An acidic protein surface poses a problem of exchange: its carboxylates are well solvated, and a binder that covers them must replace the water it displaces. The site considered here, on the divalent-cation tolerance protein CutA from Euryarchaeota, mixes such groups with aromatic rings, prolines and exposed backbone.

The target sequence is: MIIVYTTFPDWESAEKVVKTLLKERLIACANLREHRAFYWWEGKIEEDKEVGAILKTREDLWEELKERIKELHPYDVPAIIRIDVDDVNEDYLKWLIEETKK

The starting minibinder, of 85 residues, is: DEAKLSKSMRYVLRKVREIVRAARRGEISYEEAFERIRYLARHFVRHQGRNGGPPPAAAFIRRVVELAGRVPTEEQVREIYRILQ

Computed backbone of the complex, before any changes:
């Protein structure tokens, strides 16, 4: 399995995209949380709130999921980060595979 | 015309319209509306492509950021709303 991480400007956009990905069986689940983001903006460090999405899916769905997130995401250039998972408990993996069948 | 805007600009436009309507109804202050628009604009400018060129979307986001750099008056909030119709 893999984890895919992306961030959204608000809860509305995050929930809409994640629900679409679930309905299309491109992910088994998503964990959403609001976080504080810090970054350089016009010579200053700015603080903002973002919604982070931890998406869990099969490795073989990576390319399709990445392209679908690009299409659905409100940003022109969203962060879409793949994290390879070395190991996972077998019952969870079995469930994840079952939930990503179309 | 919304059909000519990028997906990001259509999203920003919809969100700004919602914020301006909330301020006009008295649900939030004009100062809060300004801060929400400023934060929204930063999110999207930070995530635009480098070679956006001079499309309506880039000009729109720059305009929103310029307006967000000031404490808005009631007139400024209404002007943003009219521009976004």
């Amino acid at each position: 399995m893999i984890i895919v991480y992306t961030t959204f400007p608000d809860w509305e956009s995050a929930e809409k995209v994640v629900k679409t990905l679930l309905k299309e069986r491109l992910i088994a689940c998503a964990n959403l949380r609001e976080h504080r983001a810090f970054y350089w903006w016009e010579g200053k460090i700015e603080e903002d709130k973002e919604v982070g999405a931890i998406l869990k899916t099969r490795e073989d769905l990576w390319e399709e999921l990445k392209e679908r997130i690009k299409e659905l995401h409100p940003y022109d250039v969203p962060a879409i980060i793949r994290i390879d998972v070395d190991d996972v408990n077998e019952d969870y993996l079995k469930w994840l595979i079952e939930e990503t069948k179309k | 015309d919304e059909a000519k805007l990028s997906k990001s600009m259509r999203y920003v436009l919809r969100k700004v319209r919602e914020i301006v309507r909330a301020a006009r109804r008295g649900e939030i202050s004009y100062e809060e509306a300004f801060e929400r628009i400023r934060y929204l604009a930063r999110h999207f400018v930070r995530h635009q492509g480098r070679n956006g060129g001079p499309p309506p979307a880039a000009a729109f986001i720059r305009r929103v950021v310029e307006l967000a750099g000031r404490v808005p008056t009631e007139e400024q909030v209404r002007e943003i709303y009219r521009i976004l119709q």

The binder meets the site mainly through its first two helices. Each variant is made from the best design so far, the incumbent, and compared with it. All structures and effects on binding are computed from predicted complexes, and none is measured.

The first variant combines K7A, Y11F and H47N. In the first helix, K7 hydrogen-bonds to the backbone of target K70, H73 and Y75, while Y11 bonds to target D10 and rests on S13 and P74. In the second, H47 meets target Y75 and the V77 backbone. After these changes, the binder is predicted to bind more loosely. No reliable pose emerges, so the loss cannot be traced to a particular contact.

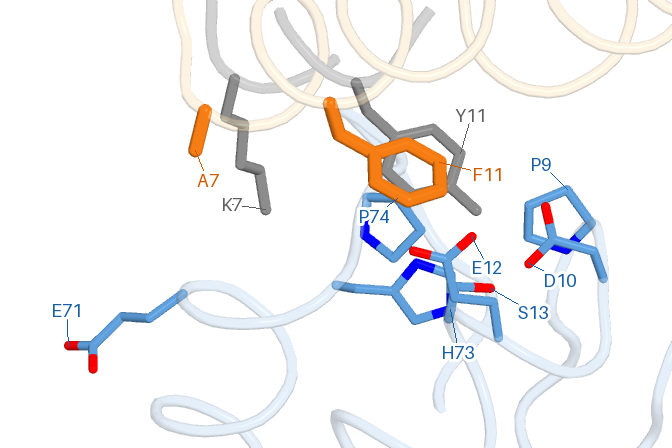
Y11F and K7A laid onto the earlier pose, with old side chains gray, new ones orange and target residues, including D10, H73 and P74, blue. Only one of the repeated predictions is pictured each time, with dashes for its possible hydrogen bonds; the text follows the consensus of the predictions, so the two can differ.

Y39M and R46Q alter the second helix, where binder Y39 lies against target D48, and R46 touches target Y39 and forms a salt bridge with E50. Relative to the incumbent, the predicted interaction is neither stronger nor weaker, and the starting design stays. M39 has no steady partner, while Q46 keeps only the contact with target Y39. New hydrogen bonds from binder S6 and S8 to target D76 may offset the losses.

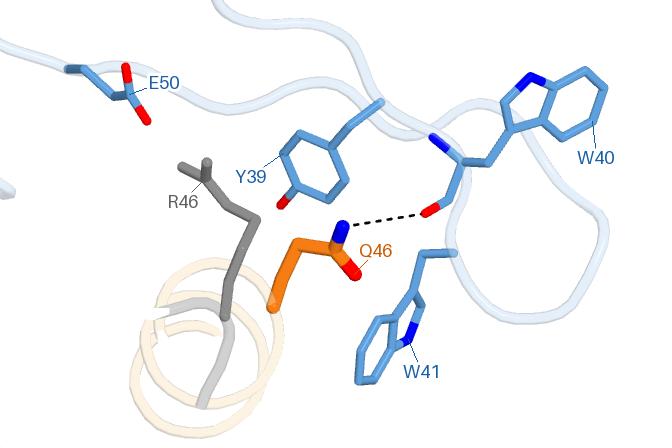
R46Q beside target Y39, W41 and E50.

Next come R14Y, V45R and N51H. Binder R14 forms a salt bridge with target E12, V45 rests on target W41, and N51 has no steady contact. This variant is expected to gain affinity and becomes the incumbent. Y14 both hydrogen-bonds to E12 and lies against it, R45 stays on W41, and H51 remains free. Binder Y39 also gains a bond to the target K49 backbone. Tyrosine may suit E12 by offering a ring as well as a hydrogen-bond donor, but its contribution is not isolated.

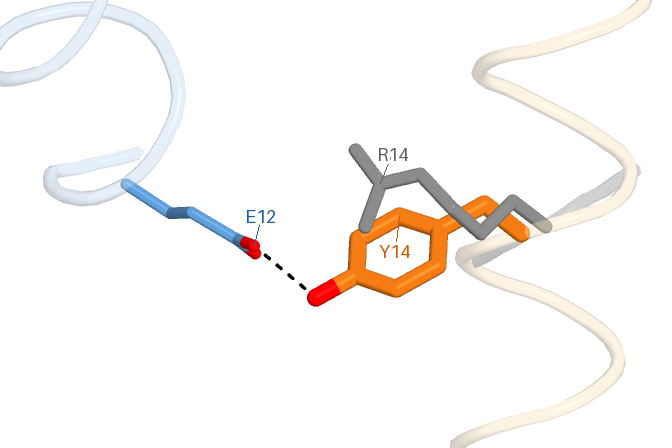
R14Y beside target E12.

Y14E and R46D replace the tyrosine on target E12 and the arginine now lying against target Y39 and W41. The computed effect is strongly unfavorable for binding. The binder cannot be placed with confidence, plausibly because the added carboxylates are repelled by an already acidic surface.

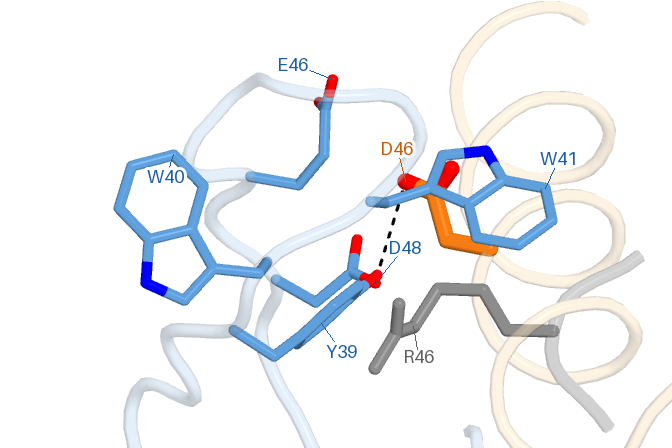
R46D near target Y39, W41, E46 and D48.

K7E alone reverses the charge of the lysine that bonds to the backbone of target K70, H73 and Y75. After this change, the binder is expected to bind less tightly, and its pose is uncertain. A lysine ammonium group can donate hydrogen bonds to several carbonyl oxygens at once, whereas glutamate offers only acceptors, which probably explains the loss.

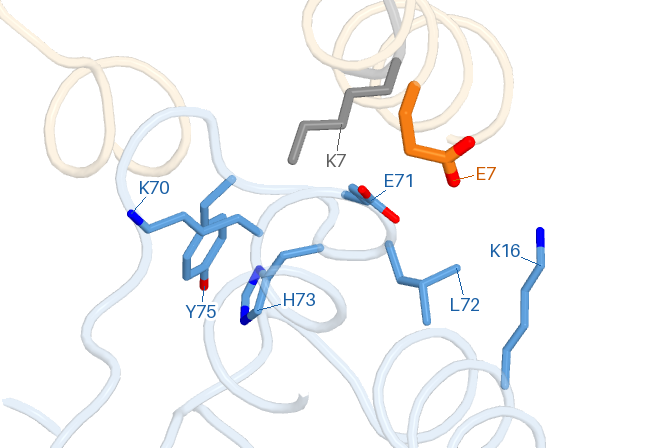
K7E near target K70, E71, H73 and Y75.

K7E is then joined by Y11Q and Y39W. Besides the lysine's backbone bonds, these changes involve the contacts of Y11 with target D10, S13 and P74, and of binder Y39 with target D48 and K49. Relative to the incumbent, the modelled interaction is far weaker, with no dependable pose. The drop exceeds that of K7E alone, suggesting that at least one tyrosine replacement adds to the harm.

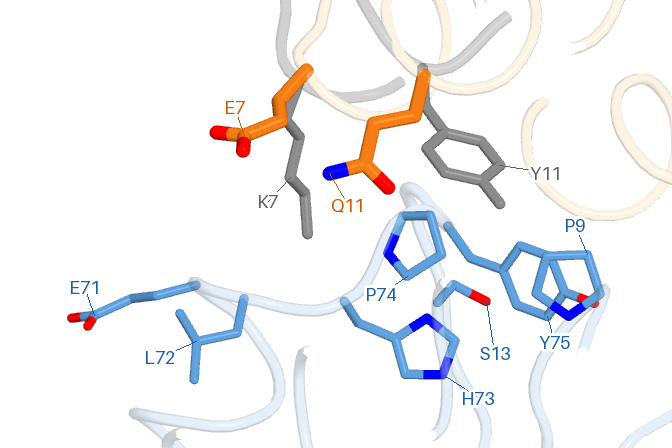
K7E and Y11Q laid onto the earlier pose, near target S13, H73, P74 and Y75.

Q48G removes a second-helix side chain that only grazes target D76 and V77. The variant is predicted to lose affinity. G48 grazes the same residues, and hydrogen bonds even appear elsewhere, so the contacts do not explain the result. Glycine's flexibility may destabilize the helix.

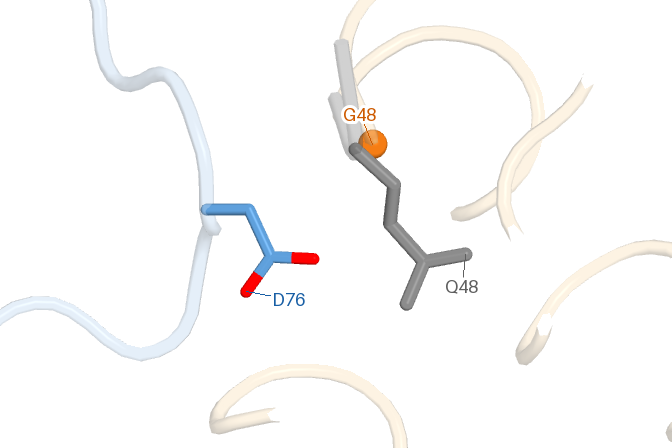
Q48G beside target D76.

S8R, Y14W and G49S are tried together. Binder S8 hydrogen-bonds to target D76, Y14 engages target E12, and G49 brushes target V77. The predicted effect on binding is very unfavorable, and no trustworthy pose results. Arginine might seem a natural partner for aspartate, but it may be too large for the serine's place; either accompanying change could also be responsible.

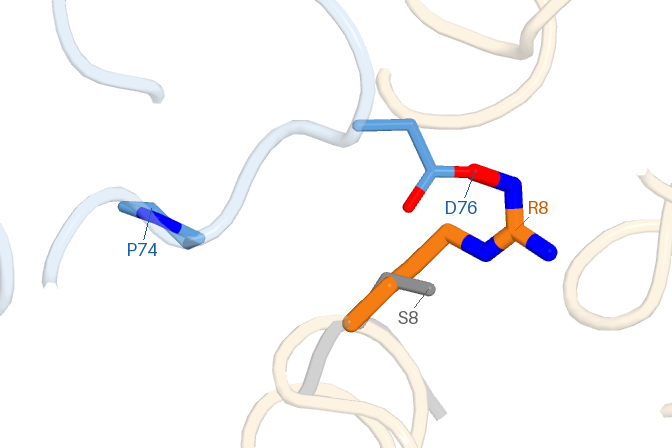
S8R beside target P74 and D76.

K7Q puts a neutral amide in place of the lysine held by the target backbone at K70, H73 and Y75. After this change, binding is predicted to be looser. Q7 makes only glancing contact with target E71, L72 and H73, and the hydrogen bonds are gone. Polarity alone therefore seems insufficient without lysine's reach or charge.

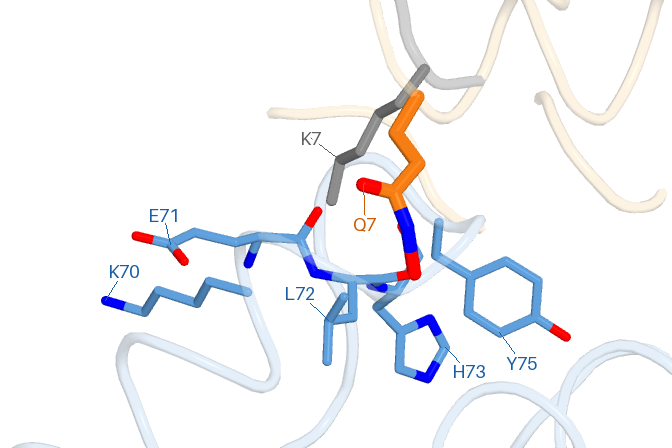
K7Q near target K70, E71, L72, H73 and Y75.

S8Y and Y11N enlarge the serine bonded to target D76 and shorten the tyrosine spanning target D10, S13 and P74. Compared with the incumbent, they make the computed interaction much weaker. Without a reliable pose, crowding at binder position 8 and lost packing at 11 both remain possible causes.

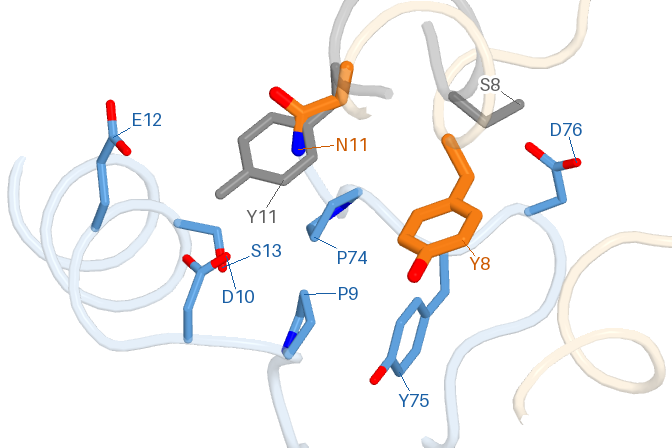
Y11N and S8Y near target D10, S13, P74 and D76.

Another variant carries K7S, Y39E and Q48Y. Beforehand, K7 holds the target backbone, binder Y39 meets target D48 and K49, and Q48 skims target D76 and V77. The variant is expected to lose affinity. S7 bonds to D76 through its own backbone and Y48 leans on D76, but the lysine's bonds vanish, E39 finds no steady partner, and binder R42 loses its packing against target W41 and E46. The new contacts apparently fail to compensate.

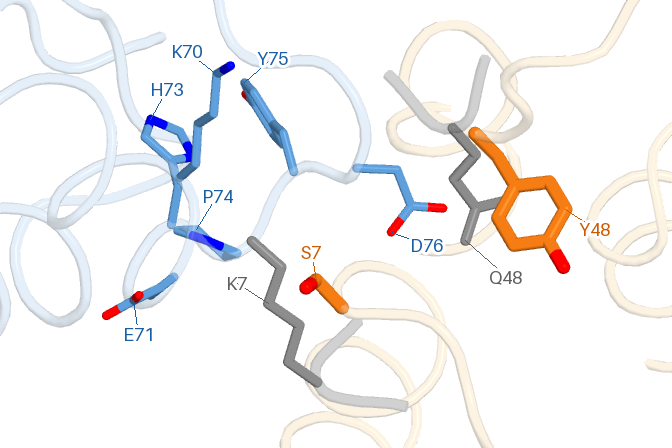
K7S and Q48Y near target K70, H73, Y75 and D76.

S8I and Y11F remove the hydroxyls from binder residues that hydrogen-bond to target D76 and D10, respectively. The modelled effect is strongly unfavorable for binding, and the placement of the binder is unresolved. Nonpolar groups may cover these carboxylates without replacing their water, and branched isoleucine may also fit poorly.

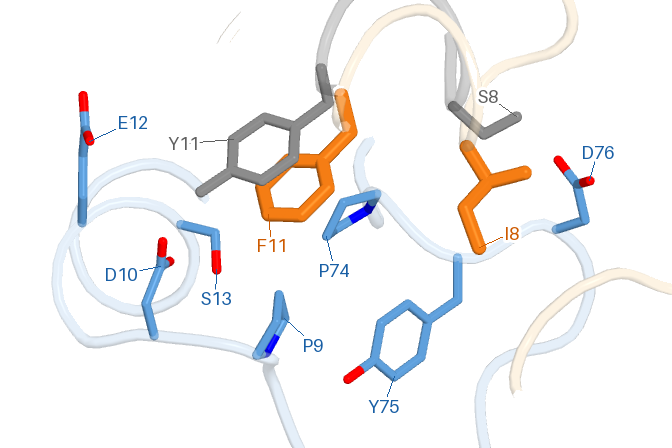
Y11F and S8I near target D10, P74 and D76.

R45L exchanges the second-helix arginine resting on target W41 for leucine. After this change, the binder is predicted to bind more tightly, and the variant becomes the incumbent. L45 itself scarcely reaches W41. Binder S6, K7 and S8 gain hydrogen bonds to target D76, while other contacts lapse, including a salt bridge from binder K15 to target D10. The benefit may thus come from a small shift of the whole binder.

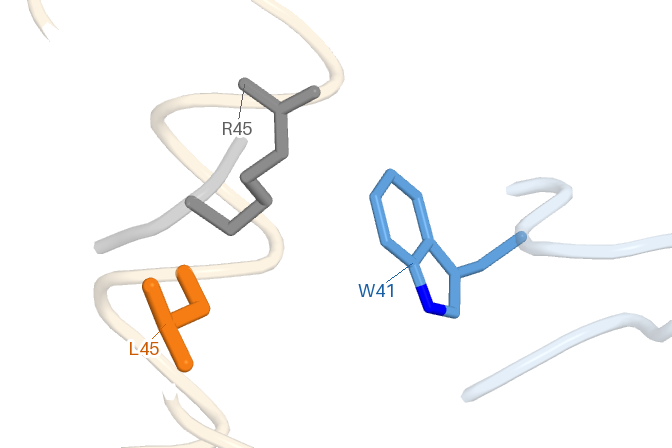
R45L beside target W41.

L45R restores the arginine where leucine grazes target W41, and P72A changes a binder loop residue with no steady target contact. Relative to the incumbent, the predicted interaction is far stronger, and both changes are carried forward. R45 only brushes W41 and A72 has no steady partner. Elsewhere, binder S8 trades a hydrogen bond to target D76 for packing against Y75 and D76, and K15 regains target D10. This variant differs from the incumbent preceding R45L only by P72A, which points to that change as the source of the gain. Releasing proline's backbone constraint may let the helices settle differently, although the contacts do not establish this.

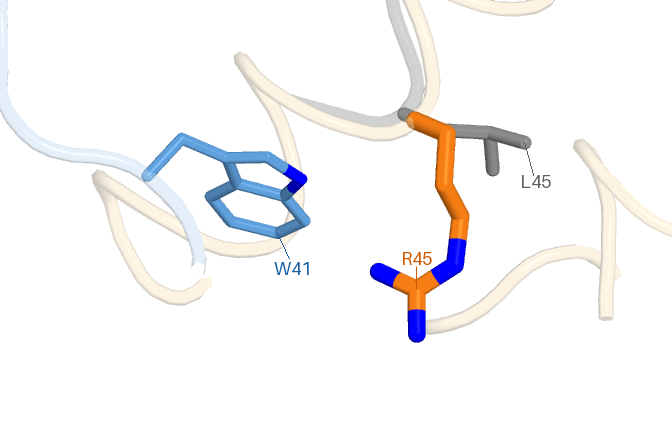
L45R beside target W41.

Y11F, Y14H and R46F follow. Binder Y11 and Y14 hydrogen-bond to target D10 and E12, while R46 now bonds to target Y39, lies against W41 and forms a salt bridge with E46. The variant is predicted to suffer a large loss of affinity. F11 rests on target P9, S13 and P74, F46 stays on target Y39 and W41, and H14 has no steady contact. Much of the packing survives, so the missing polar bonds are a likely collective cause.

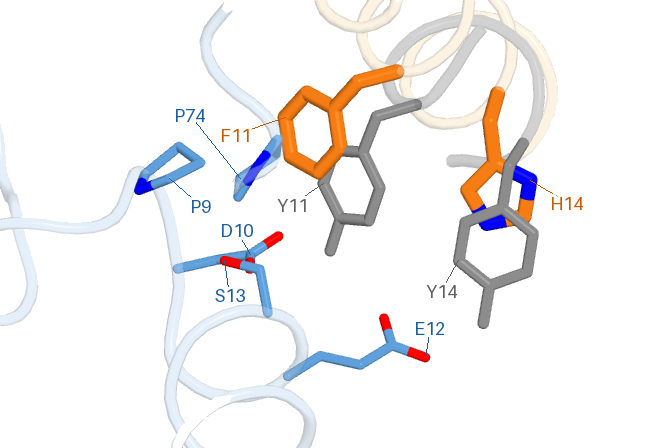
Y11F and Y14H near target D10, E12, S13 and P74.

G53K adds a positive side chain at a binder loop glycine that lightly touches target V77. The computed effect is unfavorable for binding. K53 merely skims target D76 and V77, forming no salt bridge, while binder P54 leaves D76 and R46 loses its hydrogen bond to target Y39. The loop may need glycine's conformational freedom.

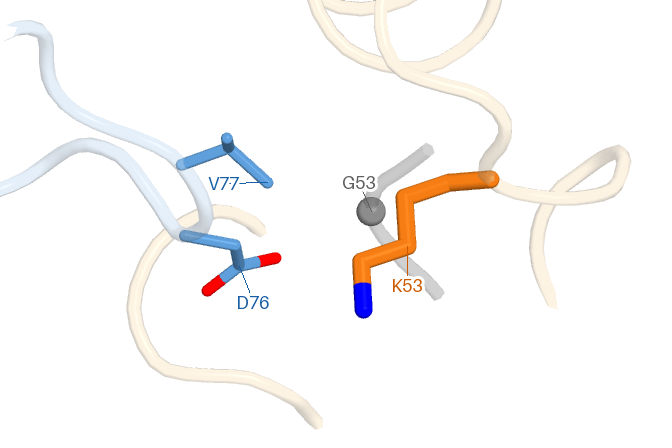
G53K beside target D76 and V77.

Y11F alone deletes the hydroxyl of the tyrosine that bonds to target D10 and lies against D10, S13 and P74. After this change, the binder is expected to bind more loosely. F11 keeps S13 and P74 and adds target P9, but loses D10, and binder Y14 no longer packs against target E12. The hydroxyl therefore appears to supply an anchor that the ring cannot.

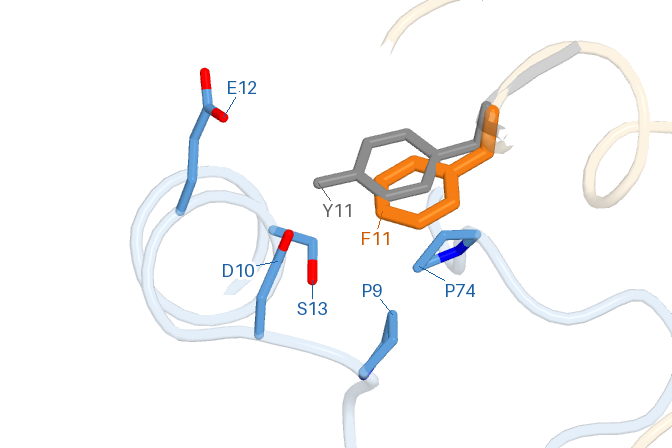
Y11F near target P9, D10, E12, S13 and P74.

The best design overall carries R14Y, V45R, N51H and P72A. It is predicted to bind far better than the starting design, through a confidently modelled interface.

Its sequence is: DEAKLSKSMRYVLYKVREIVRAARRGEISYEEAFERIRYLARHFRRHQGRHGGPPPAAAFIRRVVELAGRVATEEQVREIYRILQ

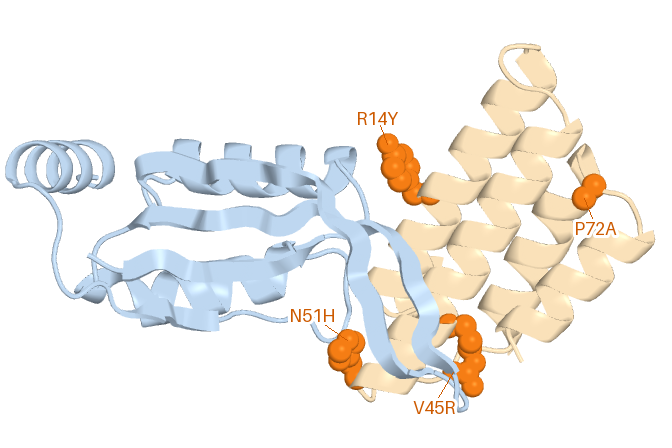
The final complex, with the target pale blue, the binder pale orange and side chains that differ from the start as orange spheres.

The predictions favor a binder that brings well-placed hydrogen-bond donors to this acidic site. On the first helix, they favor lysine at 7 for the backbone of target K70, H73 and Y75, and tyrosine at 11 for target D10 and P74; single changes support both. Evidence from combined changes suggests a small polar residue at 8, beside target D76, and tyrosine at 14, against target E12. Binder K15 adds salt bridges to target D10 and E12.

On the second helix, binder Y39 and H43 engage target D48, H43 and H47 meet target Y75, and Q48 bonds to target D76. Binder R46 and R50 lie against target Y39 and W41, although glutamine at 46 is tolerated alongside methionine at 39 in the starting design. In the binder's loops, the predictions prefer glycine to lysine at 53 and alanine to proline at 72, so residues with little or no target contact also deserve attention. They disfavor glycine at 48, the loss of the donors at 7 and 11, and variants that put bulk at 8 or new carboxylates opposite the target. Added positive charge is not enough by itself: the favored side chains are those whose length and shape bring a donor to a particular acceptor.